The starting design is a nanobody that sits against a DUF59 domain-containing protein from a Chloroflexota bacterium, using its three CDRs and one face of its framework.

Target sequence: MPITKQEMERVKEIILDGAKTHFPPDVQFQDANVTVKLDAYDEEFINVELLYIADNPVLDGHLMNTLFRVIDEPILASGITAHTLVRYIDINDPTWRGYHKSSTPPSPEP

Starting nanobody: DVQLQASGGGSVQAGGSLRLSCVASQNLDDLQRMGWYRQVPGSQRERVALIYGDVTQYAGSVEGRFTISRDNAKNSIYLQMNNLKPEDSAVYYCRAFQFLGYWGQGTQVTVSS

Structure prediction before any mutation:
Amino acid sequence: MPITKQEMERVKEIILDGAKTHFPPDVQFQDANVTVKLDAYDEEFINVELLYIADNPVLDGHLMNTLFRVIDEPILASGITAHTLVRYIDINDPTWRGYHKSSTPPSPEP
Amino acid sequence: DVQLQASGGGSVQAGGSLRLSCVASQNLDDLQRMGWYRQVPGSQRERVALIYGDVTQYAGSVEGRFTISRDNAKNSIYLQMNNLKPEDSAVYYCRAFQFLGYWGQGTQVTVSS
């Protein structure tokens, strides 16, 4: 089934709440950009740019790799079957601000 | 990489049952979610069932007839398929979601009327 706008807003809420719980409080998550993409098998997935501010912008790789442990259950329980792919975006990174202002960034294709 | 090995396909009469198995090369707790998909030649793969923890989702065409389950001790997921219909005939694939996603080899299910 096609991913709806309401489902994307629900994913955004779940991810922001989950990220705030999963990471220590010095990592401040501000917002998430949620878009629909197709994988190599033409299945829709939800591409998430998770925007943060932190004193140390290099996040713990283990925490980044395990966010799914707090978000996947509520997403699936909500009836949202699309897979999510999360990228972490440092708001203060000058390359991101310039890149994001002018166009949608290209996704890595499988 | 996650290696996935699917098995349990075969031929059955309509109304019969089959149980598919998929063994993963790593601990299921390290995967985001897993699922079963199926494909008829000339069509796109369609999602049949998803599982993460105790939460499951099913395609409407199989709900009530198919049950996805997991056994962490065996690093396996299963698909119990009951009351099979000819339209369930397809190659069935298991999938694990970890970043890029991984697929097993297909196992053929053939349901004759």

All structures and binding outcomes here are predictions from a modelled interface, not measurements. Numbering runs sequentially along each chain rather than by an antibody scheme.

CDR1 and CDR2 lie along the target's helical stretch from F68 to A77, where binder D30 and R33 form salt bridges with target R69 and D72, respectively. Binder R47 and R95 reach an acidic patch around target E43, and framework residues R45 and W103 rest on target Y41. Every mutation below is on the binder.

The first variant combines D29→T and Y52→F. The D29 backbone hydrogen-bonds to target R69, while Y52 lies against target F68, D72 and E73. Predicted affinity falls sharply relative to the start. No reliable pose emerges, so contacts cannot explain why such modest changes cost so much.

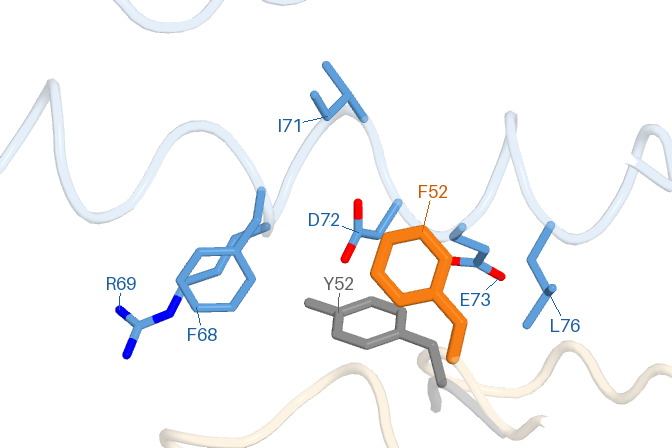
Y52→F laid onto the starting pose, with the old side chain gray, the new one orange, and target residues including F68, D72 and E73 blue. Here and below, any dashes link polar atoms that lie close in one sampled model; the description keeps to bonds found in a majority of the models.

R33→K and Y52→R change the same tyrosine and the arginine that holds target D72 and the T81 backbone. Under this pair, modelled affinity moves downward. The placement is uncertain, but lysine may be unable to bridge both partners as arginine's branched tip does.

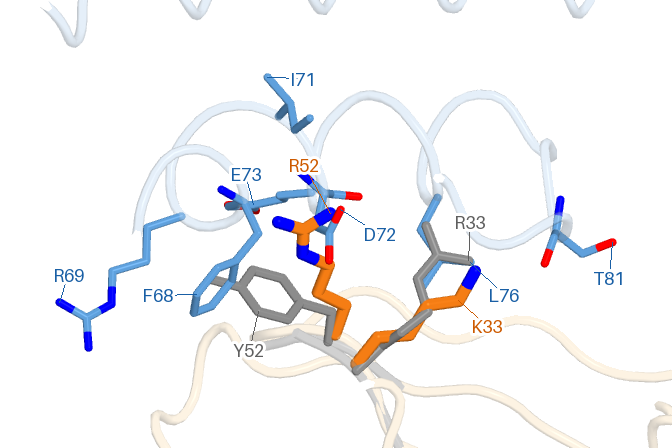
Y52→R and R33→K laid onto the starting pose, near target D72, E73 and T81.

Next come I51→Y, Y52→F and Q57→K in CDR2. Beside the helix-facing Y52, I51 grazes target L76, while Q57 bonds to the L76 backbone and touches target T81. The predicted call is much worse. Without a dependable pose, no single mutation can be blamed.

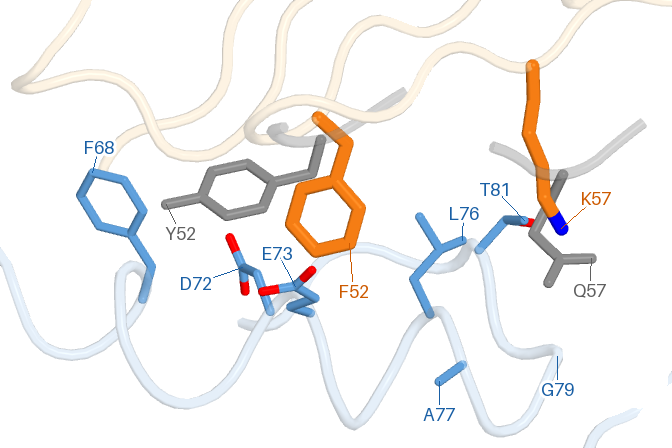
Y52→F and Q57→K with target E73, L76 and T81.

Y52→F now comes with R95→G and F99→W. R95 pairs with target D39 and E43, and F99 brushes target N65, H83 and L85. Expected affinity drops steeply relative to the start. The geometry is unresolved, though removing a positive charge from the acidic patch is a plausible cost.

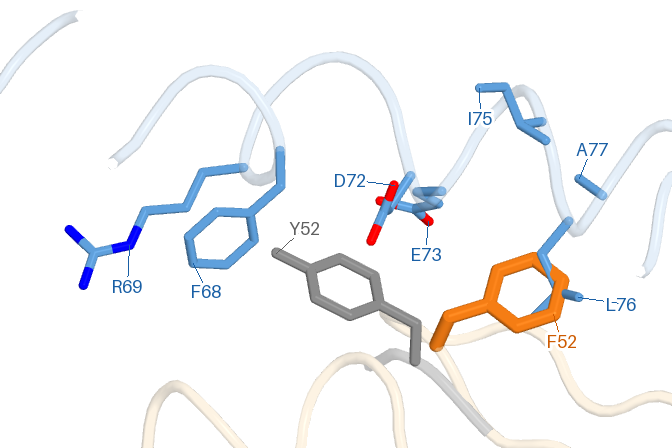
Y52→F superimposed on the starting pose, beside target F68, D72 and E73.

D29→E and V55→I each add one carbon, at the backbone contact with target R69 and at a valine resting on target E73, L76 and A77. Computed affinity moves far downward. There is no trustworthy pose to show why.

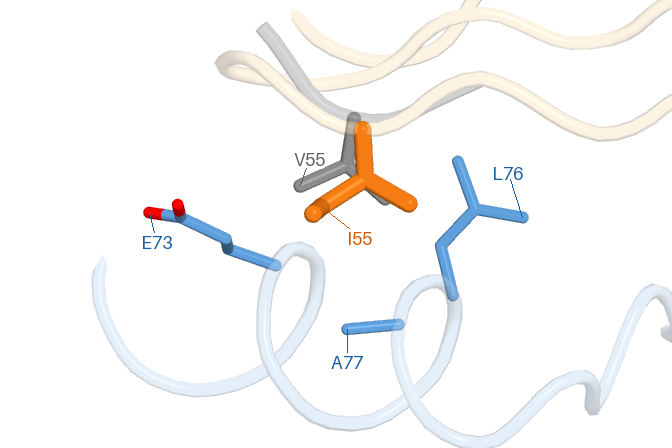
V55→I laid onto the starting pose, with target E73, L76 and A77.

D30→Y replaces the salt-bridge partner of target R69, and L50→A shortens a leucine lying on target L76 and T81. The prediction is much worse. No clear binding mode appears; the loss of either a charge pair or hydrophobic cover could contribute.

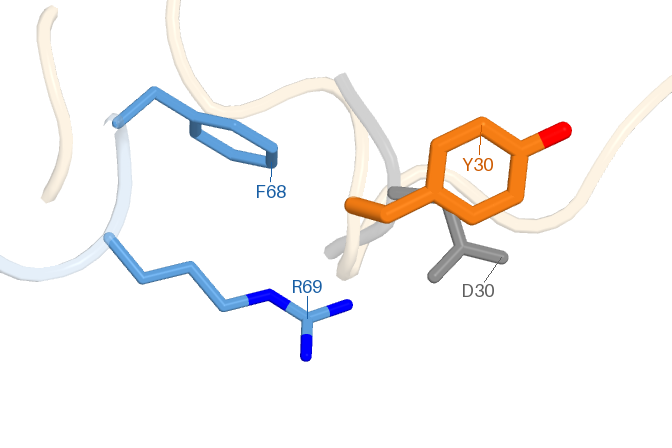
D30→Y superimposed on the starting pose, near target F68 and R69.

Q32→V and I51→F alter a contact with target F68 and a glancing one with target L76. Predicted affinity decreases greatly, and the start remains the current lead. The complex is too uncertain to supply a reason.

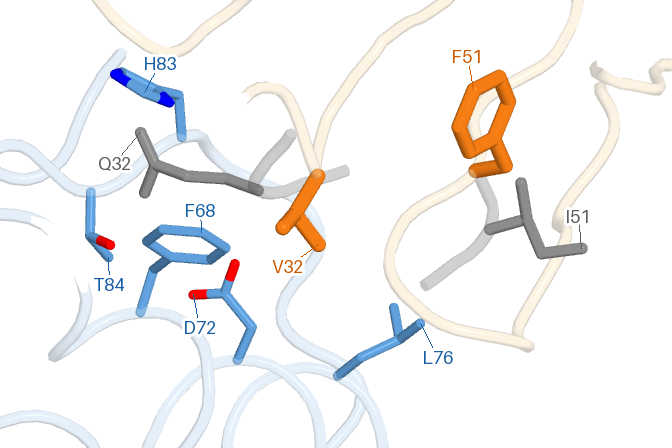
Q32→V and I51→F with target F68, D72 and L76.

Q32→G and Y52→G remove two side chains that lean on target F68, while G53→R adds one where there is no steady contact. Modelled affinity moves upward, and all three carry into the current lead. The glycines only skim the helix, but R53 bonds to the target R69 backbone and engages target E73 through packing and its own backbone. Binder R33 gains contacts with target D72, while binder D29 releases target R69. Less bulk may let the loops settle against the helix, although the three effects cannot be separated.

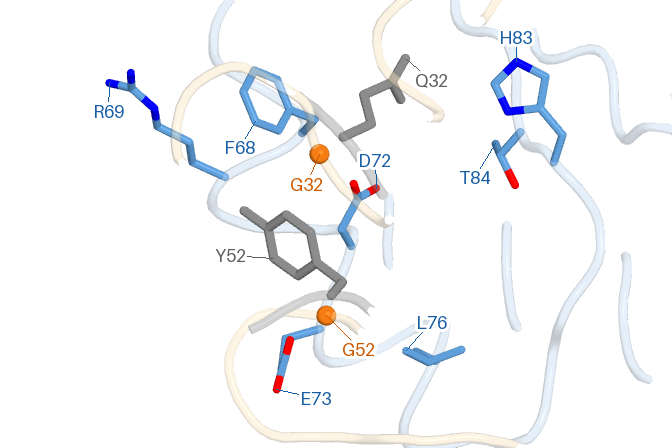
Y52→G and Q32→G with target F68, D72, E73 and L76.

G32→D, F97→E and G101→S follow. G32 lies near target F68 and D72, F97 rests on target H83, and G101 just reaches that histidine. The predicted call is far worse than the current lead. No pose is reliable, but two added carboxylates probably suit this acidic surface poorly.

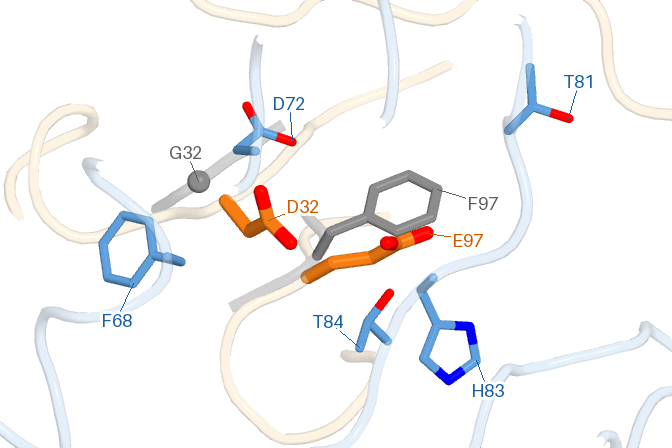
F97→E and G32→D with target F68, D72 and H83.

L31→Y, I51→L and G101→E change residues that lightly touch target F68, L76 and H83, respectively. Expected affinity falls sharply relative to the current lead. With no settled pose, repulsion between binder E101 and target D39 is only a guess.

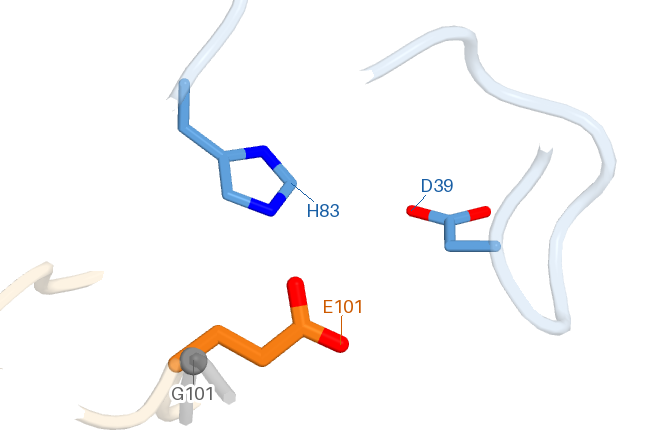
G101→E with target D39 and H83.

G32→Q restores glutamine near target F68, alongside V55→F and Q57→L. V55 contacts target E73, L76 and A77, and Q57 bonds to the L76 backbone. Under these mutations, computed affinity moves downward. Q32 gains hydrogen bonds to target D72 and T84, but F55 keeps only target L76 and L57 only target T81. Binder R33 also loosens its hold on D72, suggesting that the glutamine's contacts come at its neighbour's expense.

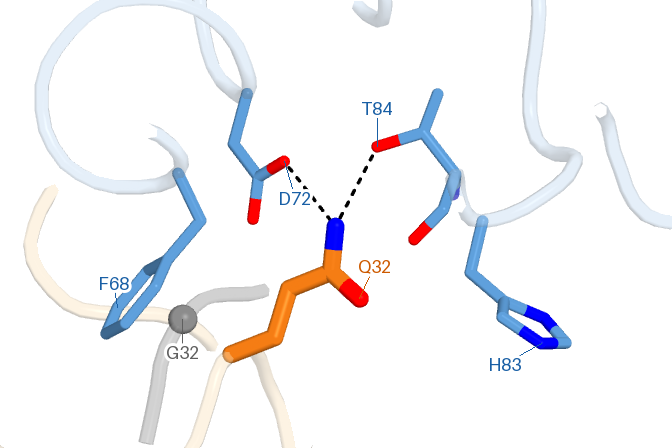
G32→Q with target F68, D72, H83 and T84.

L50→A and Q57→T shorten two residues covering target L76 and T81, while R95→P replaces the partner of target D39 and E43. The prediction is worse. A50 retains only T81, T57 only L76, and P95 merely brushes target H83. Thinner packing and the missing salt bridges probably outweigh new contacts made by binder R33 and R45.

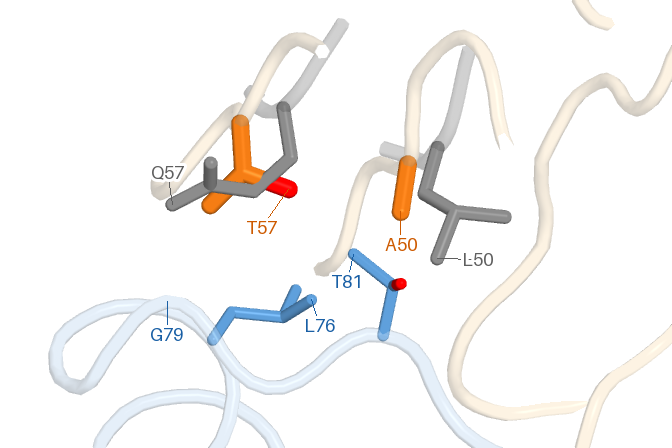
Q57→T and L50→A with target L76, G79 and T81.

In CDR3, F97→L and F99→G remove rings that rest on target H83 and N65, respectively. Predicted affinity increases, and both mutations join the current lead. L97 still lies against H83, and G99 preserves a backbone hydrogen bond to it. Binder R47 gains a bond to the target T81 backbone as binder Y37 leaves target E43. A slimmer loop may fit more easily, but the contacts do not clearly explain the gain.

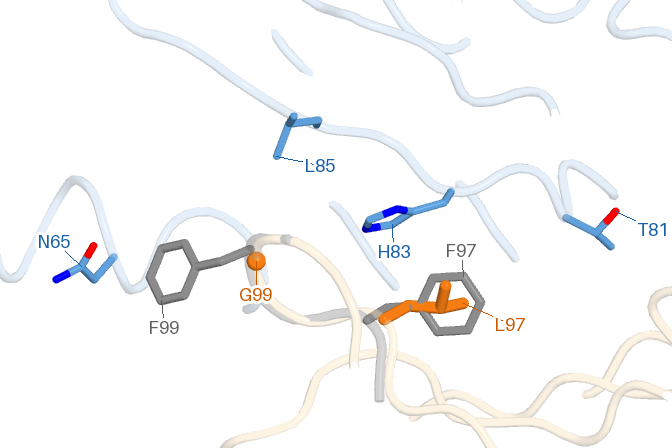
F99→G and F97→L with target N65, H83 and L85.

The next variant carries G52→A, R53→T and R95→L. G52 skims target E73 and L76, R53 bonds to target R69 and E73, and R95 holds the acidic patch. Modelled affinity moves downward. A52 adds packing on the helix, but T53 hardly reaches E73, L95 has no steady partner, and binder D54 and V55 lose their backbone bonds to E73. The extra packing apparently cannot repay these polar losses.

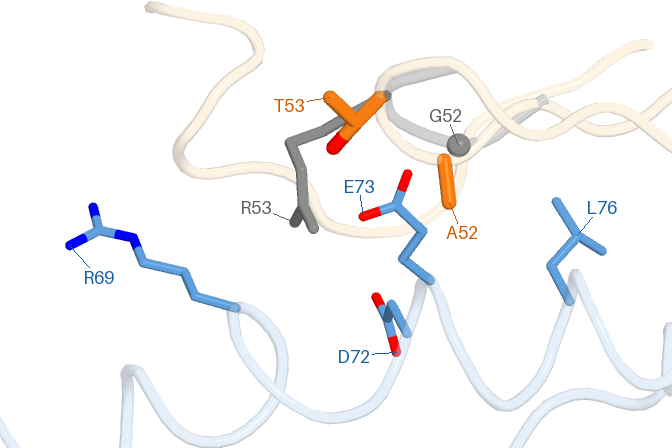
G52→A and R53→T with target R69, D72, E73 and L76.

Q57→N shortens the side chain bonded to the target L76 backbone, and Q98→P changes a residue resting on target F68. The predicted call is better, so both enter the current lead. N57 gives up that bond, while P98 stays on F68. Binder R95 now lies against target H83, although binder R47 loses its salt bridge to target E43. Proline may stiffen CDR3 in a useful shape, but its effect is not isolated.

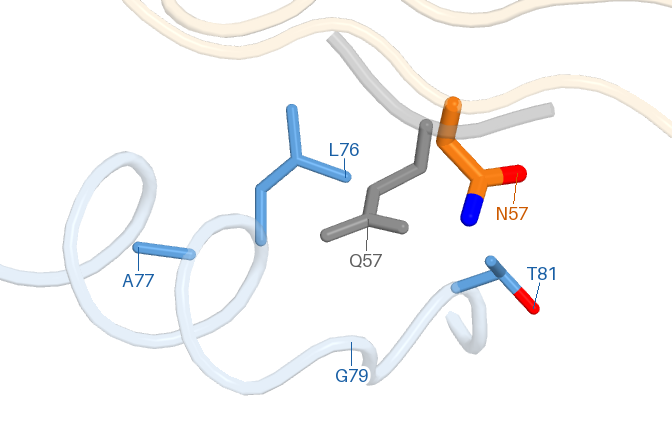
Q57→N with target L76, A77 and T81.

L97→F and L100→G replace one leucine touching target F68, D72 and H83 and another touching target F45. Expected affinity decreases relative to the current lead. F97 keeps only H83, G100 just grazes target L85, and binder R33 loses its salt bridge to D72. Losing that pair along with the hydrophobic contacts likely accounts for the decline.

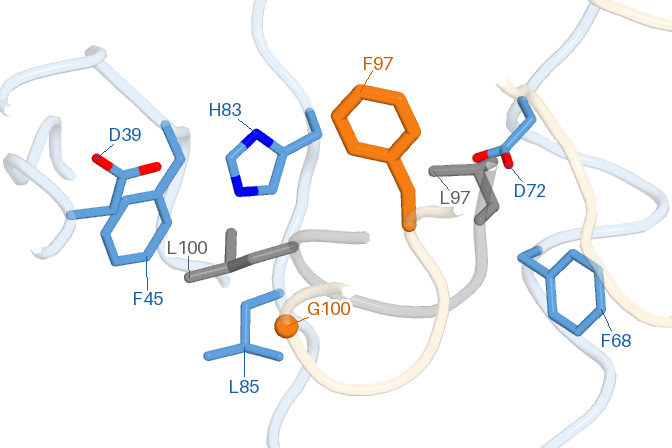
L97→F and L100→G with target F45, F68, D72 and H83.

G32→L adds bulk at a light contact with target F68 and D72, while R95→T replaces the arginine engaging target E43 and H83. Computed affinity moves far downward. L32 presses against F68 and D72, but binder R33 loses its packing and backbone bond to D72, and T95 finds no steady partner. Crowding beside R33 may compound the lost salt bridge to E43.

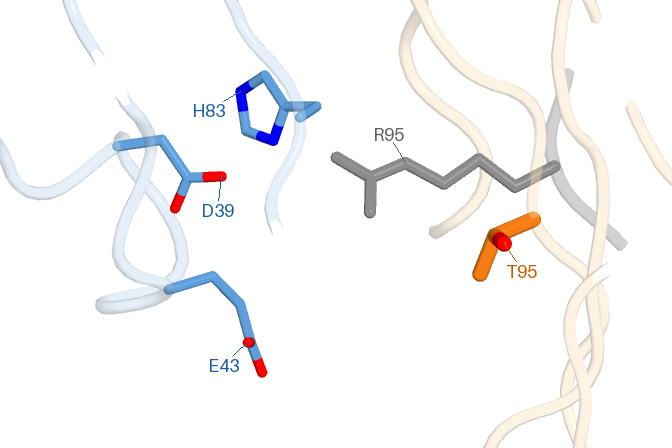
R95→T with target D39, E43 and H83.

The best design overall carries Q32→G, Y52→G, G53→R, Q57→N, F97→L, Q98→P and F99→G. Its interface is confidently modelled, and it is predicted to bind far better than the start.

Final sequence: DVQLQASGGGSVQAGGSLRLSCVASQNLDDLGRMGWYRQVPGSQRERVALIGRDVTNYAGSVEGRFTISRDNAKNSIYLQMNNLKPEDSAVYYCRALPGLGYWGQGTQVTVSS

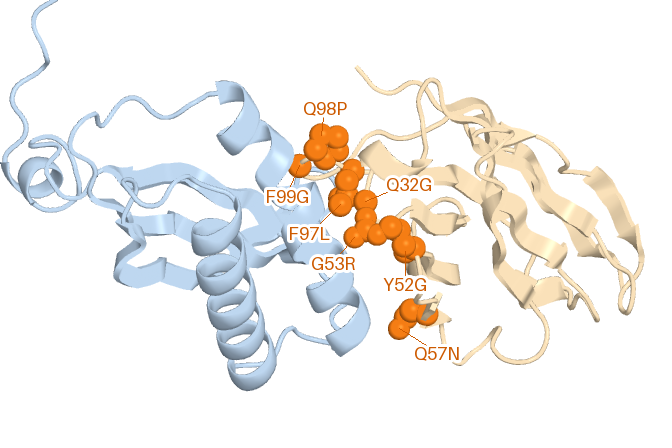
The whole final complex, with the target pale blue, the binder pale orange, and side chains that differ from the start as orange spheres.

Against this target, the predictions favor arginines at binder positions 33 and 95, paired with target D72 and E43. They favor glycines at binder 32 and 52, together with R53, in a CDR2 that offers backbone hydrogen bonds to target E73. Moderate hydrophobic side chains supply much of the rest: binder L50 and V55 around target L76, binder L97 and P98 on target F68, and binder L100 on target F45. Framework R45 and W103 still cover target Y41, though neither is varied. Binder 99 can do without its ring, and binder 57 without its hydrogen bond.

The predictions argue against replacing binder R95, adding bulk beside R33, trimming L50 or L100, and placing new acidic side chains near the target's carboxylates. Because every variant combines mutations, these preferences are firmer for the combinations than for any single position.